# Fitting a nanobody to an EthD domain-containing protein

The starting design is a 120-residue nanobody whose three CDR loops sit against helices and an adjoining loop of an EthD domain-containing protein from leotiomyceta.

Target: MPAIITVAYPRPSGEVKFDLQYYLDKHMPLVSKTWGPSGLKSWTITEHSEGPYVIQAILQWESAGAFGTAAATEGGKEIFADVPNFTDLQPIVLTGEVKGTWSA

Starting design: EVQLVESGGGLVQPGGSLTLSCAASGFFFQLDAMAWYRQAPGKKRELVAGINFKGKTKYDDSVKGRFTISRDNAKNSVYLQMNSLRAEDTAVYYCARLRDYDDRDSADVWGQGTLVTVSS

Folding the sequences together gives this model.
């Protein structure tokens, strides 16, 4: 079953510390290189001007199982260890199986 | 399924030491904030110590200098080293996952608790 993994960075009460340039230029390319061979199909990053989250990543995966396996490898550990290099916000990770789609 | 299992509680004399352990399963531990809470008889459950995913720690004033929270991401575990124990430290100690490190009311997963009794 195809899956979407959502990684969302909560909006803090104070200053937002999120280095978006590093995230797009360093972190996400590491994600692509590491997880592309393992079942990651695409990613999309949004920046939110309001609401409970400031940054969201939408990751399309072959399956939730493929993500779980990939996240548990040394490559996954390297990706998670990179998070402090661009933010001090604690991300929320949601795993969802795709139950429907539509495209114009 | 997300589970937290505490261990290491017991009876100890004043001035003694204990190490509490919390084993986590079923989630991405290295991205989570974790905390220890305690509840003495007749009192509210209160935050004792917290640790975020980057290893930043915080402590209730009553335990600063005596307690140390730590984490081992390889073992999916968080620890509370308790030194110089006092009778007022007697409580059931709970491990919890915090959705928001900065919000002590954001705990969404709790362990079963482990009893610490400090008594002569």
């Amino acid at each position: 079953m195809p899956a979407i993994i959502t990684v969302a960075y909560p909006r803090p009460s104070g200053e937002v510390k999120f280095d978006l340039q590093y995230y797009l230029d360093k972190h996400m390319p590491l994600v692509s290189k590491t997880w592309g061979p393992s079942g990651l199909k695409s990613w999309t990053i949004t920046e939110h001007s309001e609401g409970p989250y400031v940054i969201q990543a939408i990751l399309q995966w072959e399956s939730a199982g493929a993500f779980g396996t990939a996240a548990a490898t040394e490559g996954g550990k390297e990706i998670f260890a990179d998070v402090p290099n661009f933010t001090d916000l604690q991300p929320i990770v949601l795993t969802g199986e795709v139950k429907g789609t539509w495209s114009a | 399924e997300v589970q937290l299992v505490e261990s290491g509680g017991g009876l100890v004399q004043p001035g003694g030491s204990l190490t509490l352990s919390c084993a986590a399963s079923g989630f991405f531990f290295q991205l989570d904030a974790m905390a220890w809470y305690r509840q003495a008889p007749g009192k509210k459950r209160e935050l004792v110590a917290g640790i975020n995913f980057k290893g930043k720690t915080k402590y209730d004033d009553s335990v600063k200098g005596r307690f140390t929270i730590s984490r081992d991401n390889a073992k999916n575990s968080v620890y509370l080293q308790m030194n110089s124990l006092r009778a007022e430290d007697t409580a059931v100690y709970y491990c919890a996952r915090l959705r928001d490190y900065d919000d002590r009311d954001s705990a969404d997963v709790w362990g079963q608790g482990t009893l610490v009794t400090v008594s002569s």

Numbering is sequential along each chain, without an antibody scheme. In CDR1, binder F28, Q30 and L31 gather around target F80. In CDR2, binder F53 and K54 cover the target stretch from V83 to P91. Binder A33 (CDR1) and L98 (CDR3) make backbone hydrogen bonds to target Q90.

All structures and outcomes here are computed rather than measured. Each candidate is built from the current lead and compared with it.

## 1. D32A

Does CDR1 need its aspartate?

Prediction: D32A is predicted to be neutral. Either residue only grazes target Q90, so the carboxylate seems to contribute little. The starting design remains the current lead.

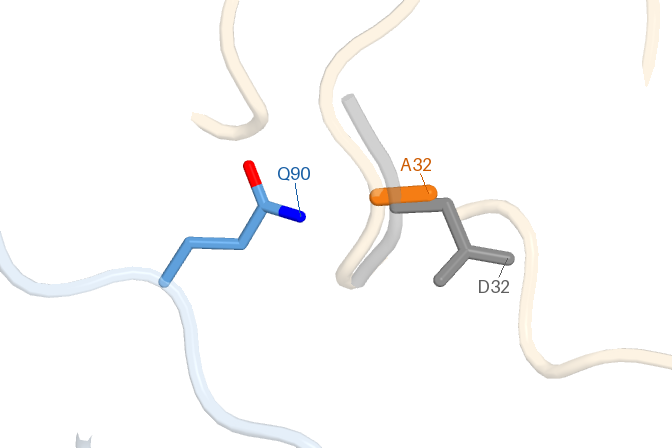
D32A beside target Q90, with the old side chain gray, the new one orange and target residues blue. Each close-up shows one of several predicted models, with close polar atoms joined by dashes; the discussion ignores those that don't recur across predictions.

## 2. F28V/L98I/D100E

What follows from a smaller residue in CDR1 and two conservative substitutions in CDR3?

Prediction: This candidate is predicted to improve binding and becomes the current lead. Binder V28 keeps target F67 and F80 but releases A71, while binder L31 gains target V93. Binder I98 loses the hydrogen bond to target Q90, and position 100 has no lasting contact. Valine may let CDR1 settle better, though no substitution is isolated.

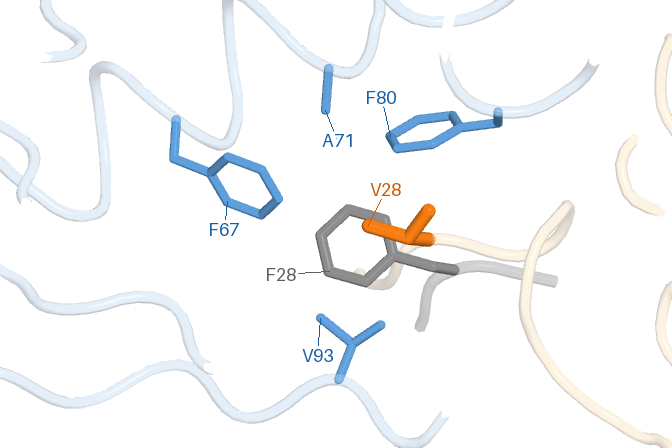
F28V with target F67, A71, F80 and V93.

## 3. V28F/D32N/R99Q

What if phenylalanine returns and two charged residues become amides?

Prediction: A large predicted loss results. No reliable pose emerges, so the new contacts are unknown. In the lead, binder V28 meets target F67 and F80 and binder R99 rests against target I92; either region could be disturbed.

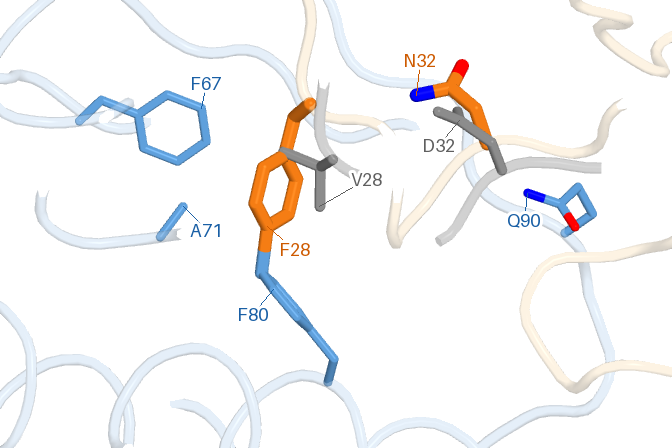
V28F and D32N with target F67, A71, F80 and Q90.

## 4. V28F/D32N/E100D

How do the same CDR1 substitutions fare with R99 kept and a shorter acid at 100?

Prediction: Predicted binding is much weaker. The nanobody again cannot be placed with confidence, so this CDR1 pair accompanies a loss even with arginine present.

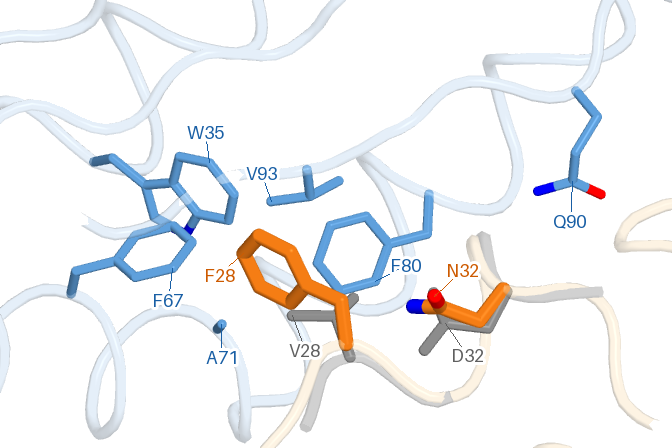
V28F and D32N with target W35, F67, F80 and Q90.

## 5. D32A/A33S/R99Q

What does a hydroxyl at 33 do, alongside alanine at 32 and glutamine at 99?

Prediction: The combination is predicted to impair binding. Binder S33 hydrogen-bonds to target Q90, but binder L31 and F53 lose their backbone bonds to it. L31 also leaves target V93, and position 99 leaves target I92. The new bond apparently fails to repay these losses.

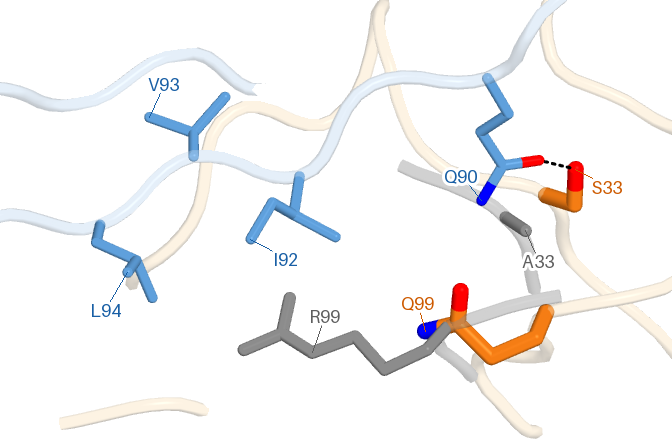
R99Q and A33S with target Q90, I92, V93 and L94.

## 6. Q30K/L31F/R99F

Does the interface suit a lysine and two more aromatic rings?

Prediction: The candidate is predicted to bind far more weakly. Its pose is uncertain. In the lead, binder L31 nestles among target F80, V83, P91 and V93, where a ring may be too bulky, although the other substitutions could contribute.

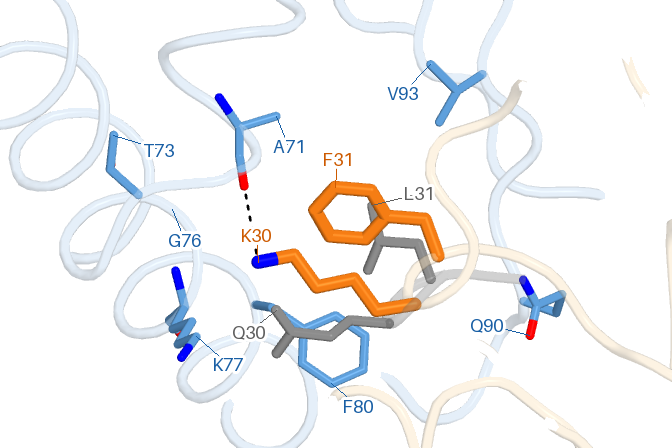
L31F and Q30K with target K77, F80, Q90 and V93.

## 7. V28F/R99Q/E100D

What happens when positions 28 and 100 revert and arginine 99 becomes glutamine?

Prediction: These substitutions are predicted to be strongly deleterious. Binder F28 meets target F67 and F80 as valine does, binder Q99 only brushes target I92, and binder D100 stays clear. Such modest contact changes do not explain the size of the loss.

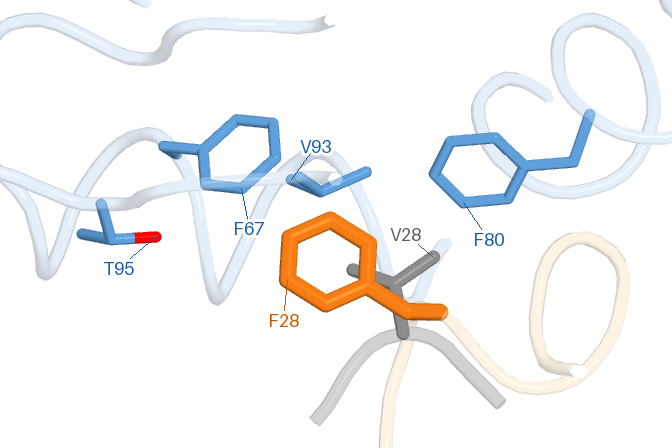
V28F with target F67, F80, V93 and T95.

## 8. E100L

Does it matter if an acid in CDR3 becomes leucine?

Prediction: Predicted binding is weaker. Glutamate has no stable partner on the target, and leucine just reaches target P10. The contacts offer no explanation; charge or loop shape may matter.

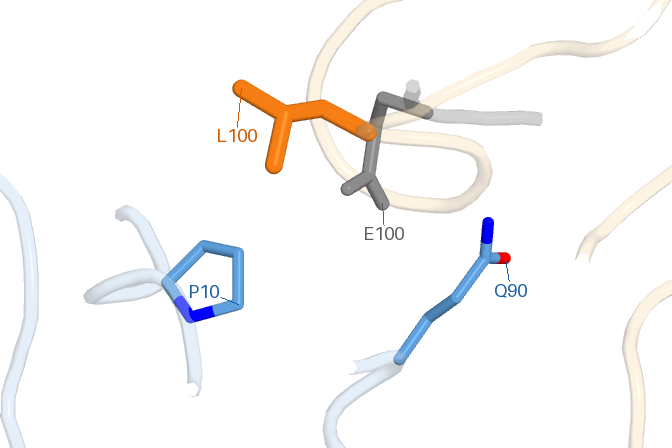
E100L with target P10 and Q90.

## 9. Q30I/R99M/E100L

What comes of making three polar side chains hydrophobic?

Prediction: The result is a predicted loss. Binder I30 retains target F80, but binder M99 has only glancing contact with target I92, and binder L100 has no steady partner. E100L is unfavorable alone, so it may account for some of this.

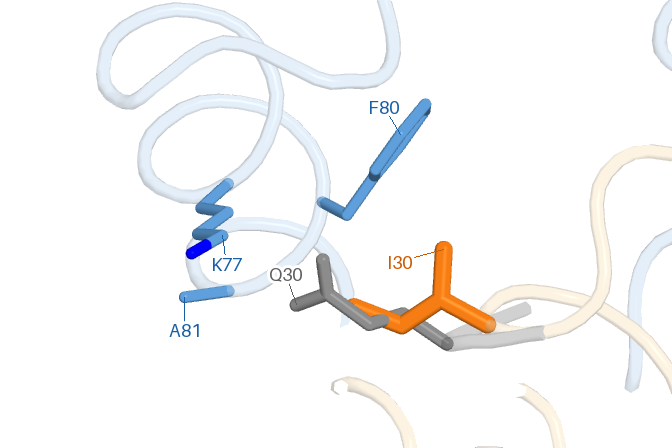
Q30I with target K77, F80 and A81.

## 10. L31H/D32L/A33Y

How does CDR1 respond to three consecutive substitutions?

Prediction: They are predicted to impair binding severely. No dependable pose is found. Histidine brings polarity to the hydrophobic site of binder L31, and tyrosine may crowd target Q90 where alanine fits, but both explanations are inferences.

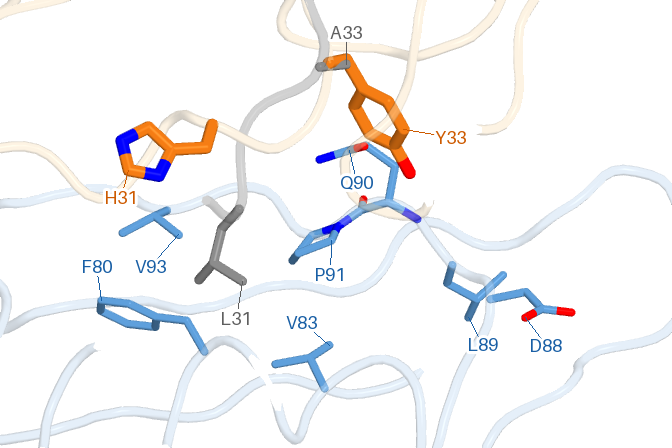
L31H and A33Y, laid onto the lead's pose, with target F80, V83, Q90, P91 and V93.

## 11. F53N

Can a small amide stand in for the CDR2 phenylalanine?

Prediction: F53N alone brings a large predicted loss. In the lead, binder F53 lies against target V83, P84 and D88 through P91, with a backbone hydrogen bond to Q90. With asparagine the pose is unresolved, suggesting that the broad nonpolar ring anchors the binder.

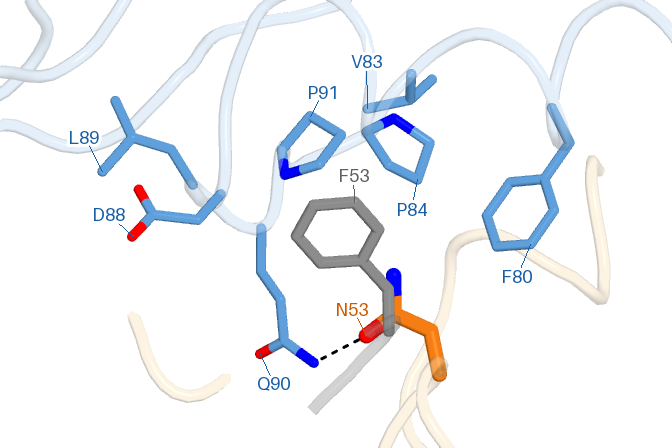
F53N with target V83, P84, D88, L89, Q90 and P91.

## 12. Q30V/A33S/F53Y

What if position 53 stays aromatic while CDR1 takes valine and serine?

Prediction: Binding is predicted to be much weaker. No trustworthy placement emerges. The added hydroxyls at binder positions 33 and 53 might disturb the fit around target Q90, but neither is tested alone.

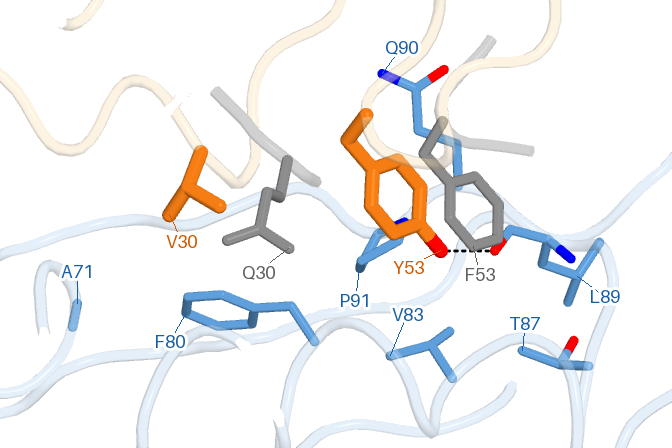
F53Y and Q30V with target F80, V83, L89, Q90 and P91.

## 13. Q30F/F53W/K54R

How do larger side chains fare at three contact positions?

Prediction: The set is predicted to be highly deleterious. The complex is too uncertain to interpret. Tryptophan may overfill the site of binder F53, or arginine may alter the salt bridge from binder K54 to target D88; Q30F could also contribute.

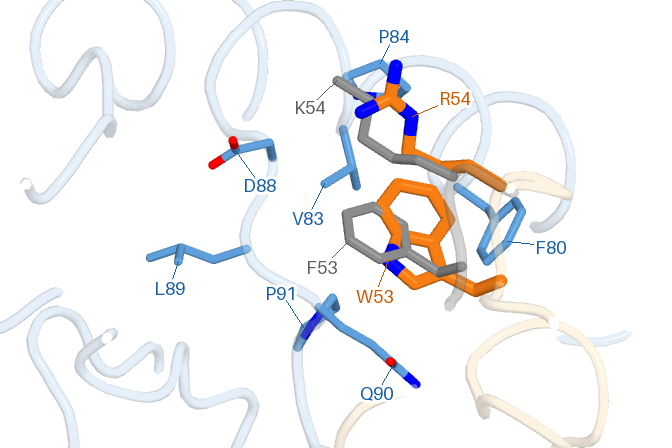
F53W and K54R with target V83, P84, D88 and Q90.

## 14. V28F/Q30E/E100D

What does an acid at 30 do when positions 28 and 100 revert?

Prediction: There is a large predicted loss. Binder E30 forms a salt bridge with target K77 and binder F28 adds target G68 and A71, yet binder L31 loses target V93. Added contacts need not mean a better fit, and the ring may hold CDR1 in a poorer position.

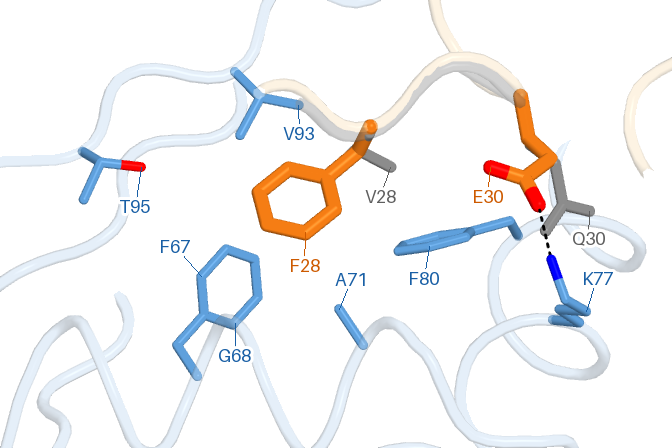
V28F and Q30E with target F67, G68, A71, K77, F80 and V93.

## 15. K54F

What happens when the CDR2 lysine becomes phenylalanine?

Prediction: K54F is predicted to bind more tightly and becomes the current lead. The salt bridge disappears, while the ring lies against target V83, P84, D88 and L89. Nonpolar packing plausibly compensates, but the pose also shifts. Binder V28 gains target A71, binder F53 trades target P84 for F80, and binder R99 hydrogen-bonds to the backbone of target V93. Binder L31 releases target V83 and P91.

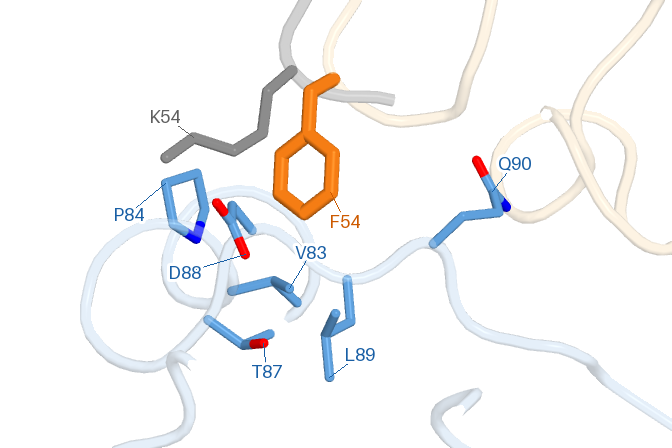
K54F with target V83, P84, D88 and L89.

## 16. V28I/L31F/F53N

With a ring at 54, can position 53 take asparagine while CDR1 grows bulkier?

Prediction: Predicted binding is far weaker. No convincing pose remains, as with F53N alone. Binder F54 does not rescue this combination, which may also crowd CDR1 against target F80.

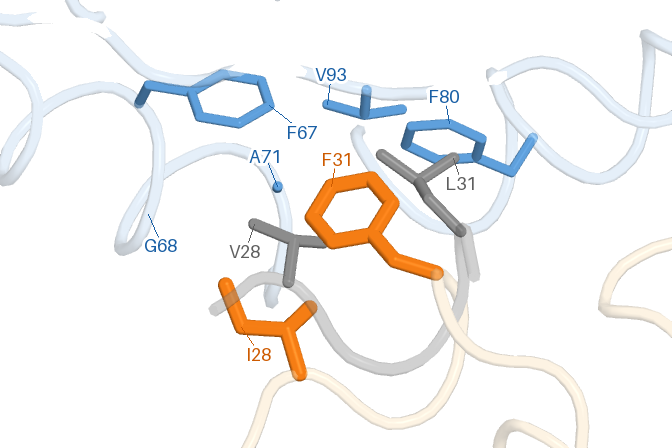
L31F and V28I with target F67, A71, F80 and V93.

## 17. D32A/F54K/D102S

What if lysine returns to 54 and two aspartates are removed?

Prediction: A predicted gain makes this the current lead. The pose shifts, and binder K54 recovers its salt bridge with target D88. Binder L31 regains target V83, and binder F53 regains target P84 and D88. The contacts that V28, F53 and R99 acquire in candidate 15 disappear.

Binder A32 only skims target Q90, and position 102 stays out of contact. Since lysine alone would simply restore the previous lead, the aspartate substitutions probably help, perhaps through charge or loop conformation.

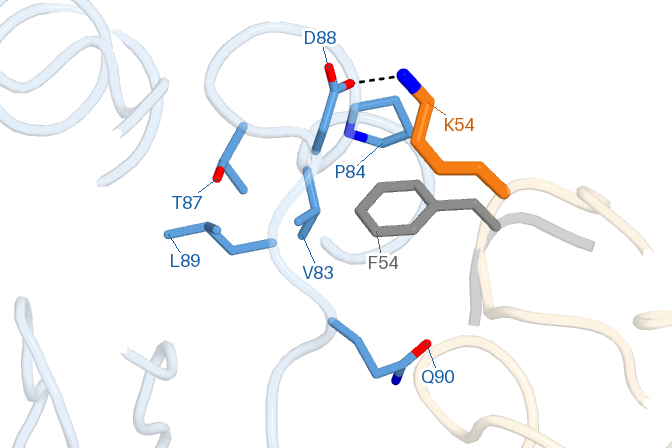
F54K with target V83, P84, D88 and L89.

## 18. L31V/R99S/S102H

What follows from shortening positions 31 and 99 and placing histidine at 102?

Prediction: The candidate is predicted to bind much more weakly. Binder V31 keeps target F80 and the backbone bond to Q90 but loses target V83, P91 and V93. Contacts at binder positions 99 and 102 are unchanged, making valine's shorter reach a plausible, unproven cause.

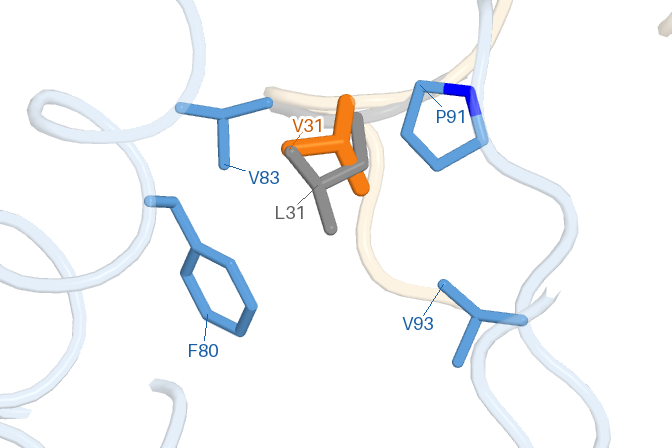
L31V with target F80, V83, P91 and V93.

## What the predictions favor

Candidate 17 is the best overall, carrying F28V/D32A/L98I/D100E/D102S. Its predicted binding is far stronger than that of the starting design, and its interface is modelled with moderate confidence.

Final design: EVQLVESGGGLVQPGGSLTLSCAASGFVFQLAAMAWYRQAPGKKRELVAGINFKGKTKYDDSVKGRFTISRDNAKNSVYLQMNSLRAEDTAVYYCARIREYSDRDSADVWGQGTLVTVSS

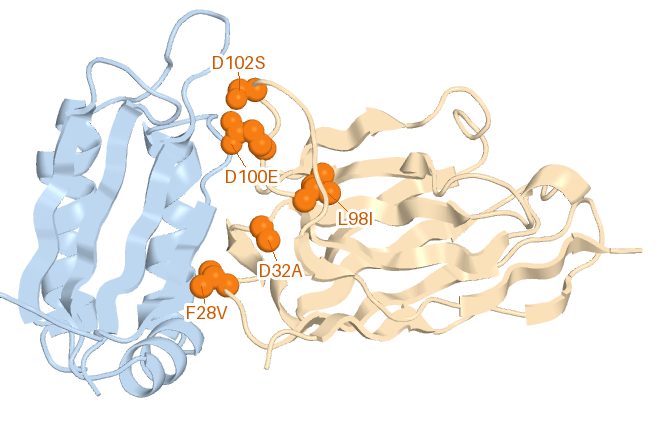
The final complex, with the target pale blue, the binder pale orange and side chains that differ from the start as orange spheres.

The predictions favor hydrophobic side chains of well-matched size. Binder L31 spans target F80, V83, P91 and V93, binder F53 covers the neighboring loop, and both make backbone hydrogen bonds to target Q90. Around them, compact binder V28 meets target F67 and F80, binder Q30 hydrogen-bonds to the backbone of target K77, and small binder A33 fits against target Q90. Binder position 54 accepts either phenylalanine for packing or lysine for pairing with target D88.

The clearest substitutions to avoid are F53N and E100L, each unfavorable alone. Restoring F28 or replacing Q30, L31, A33 or R99 always accompanies a predicted loss, as do larger rings at 53, though these appear only in combinations. The predictions therefore favor preserving the L31 and F53 core and making adjustments at its edges.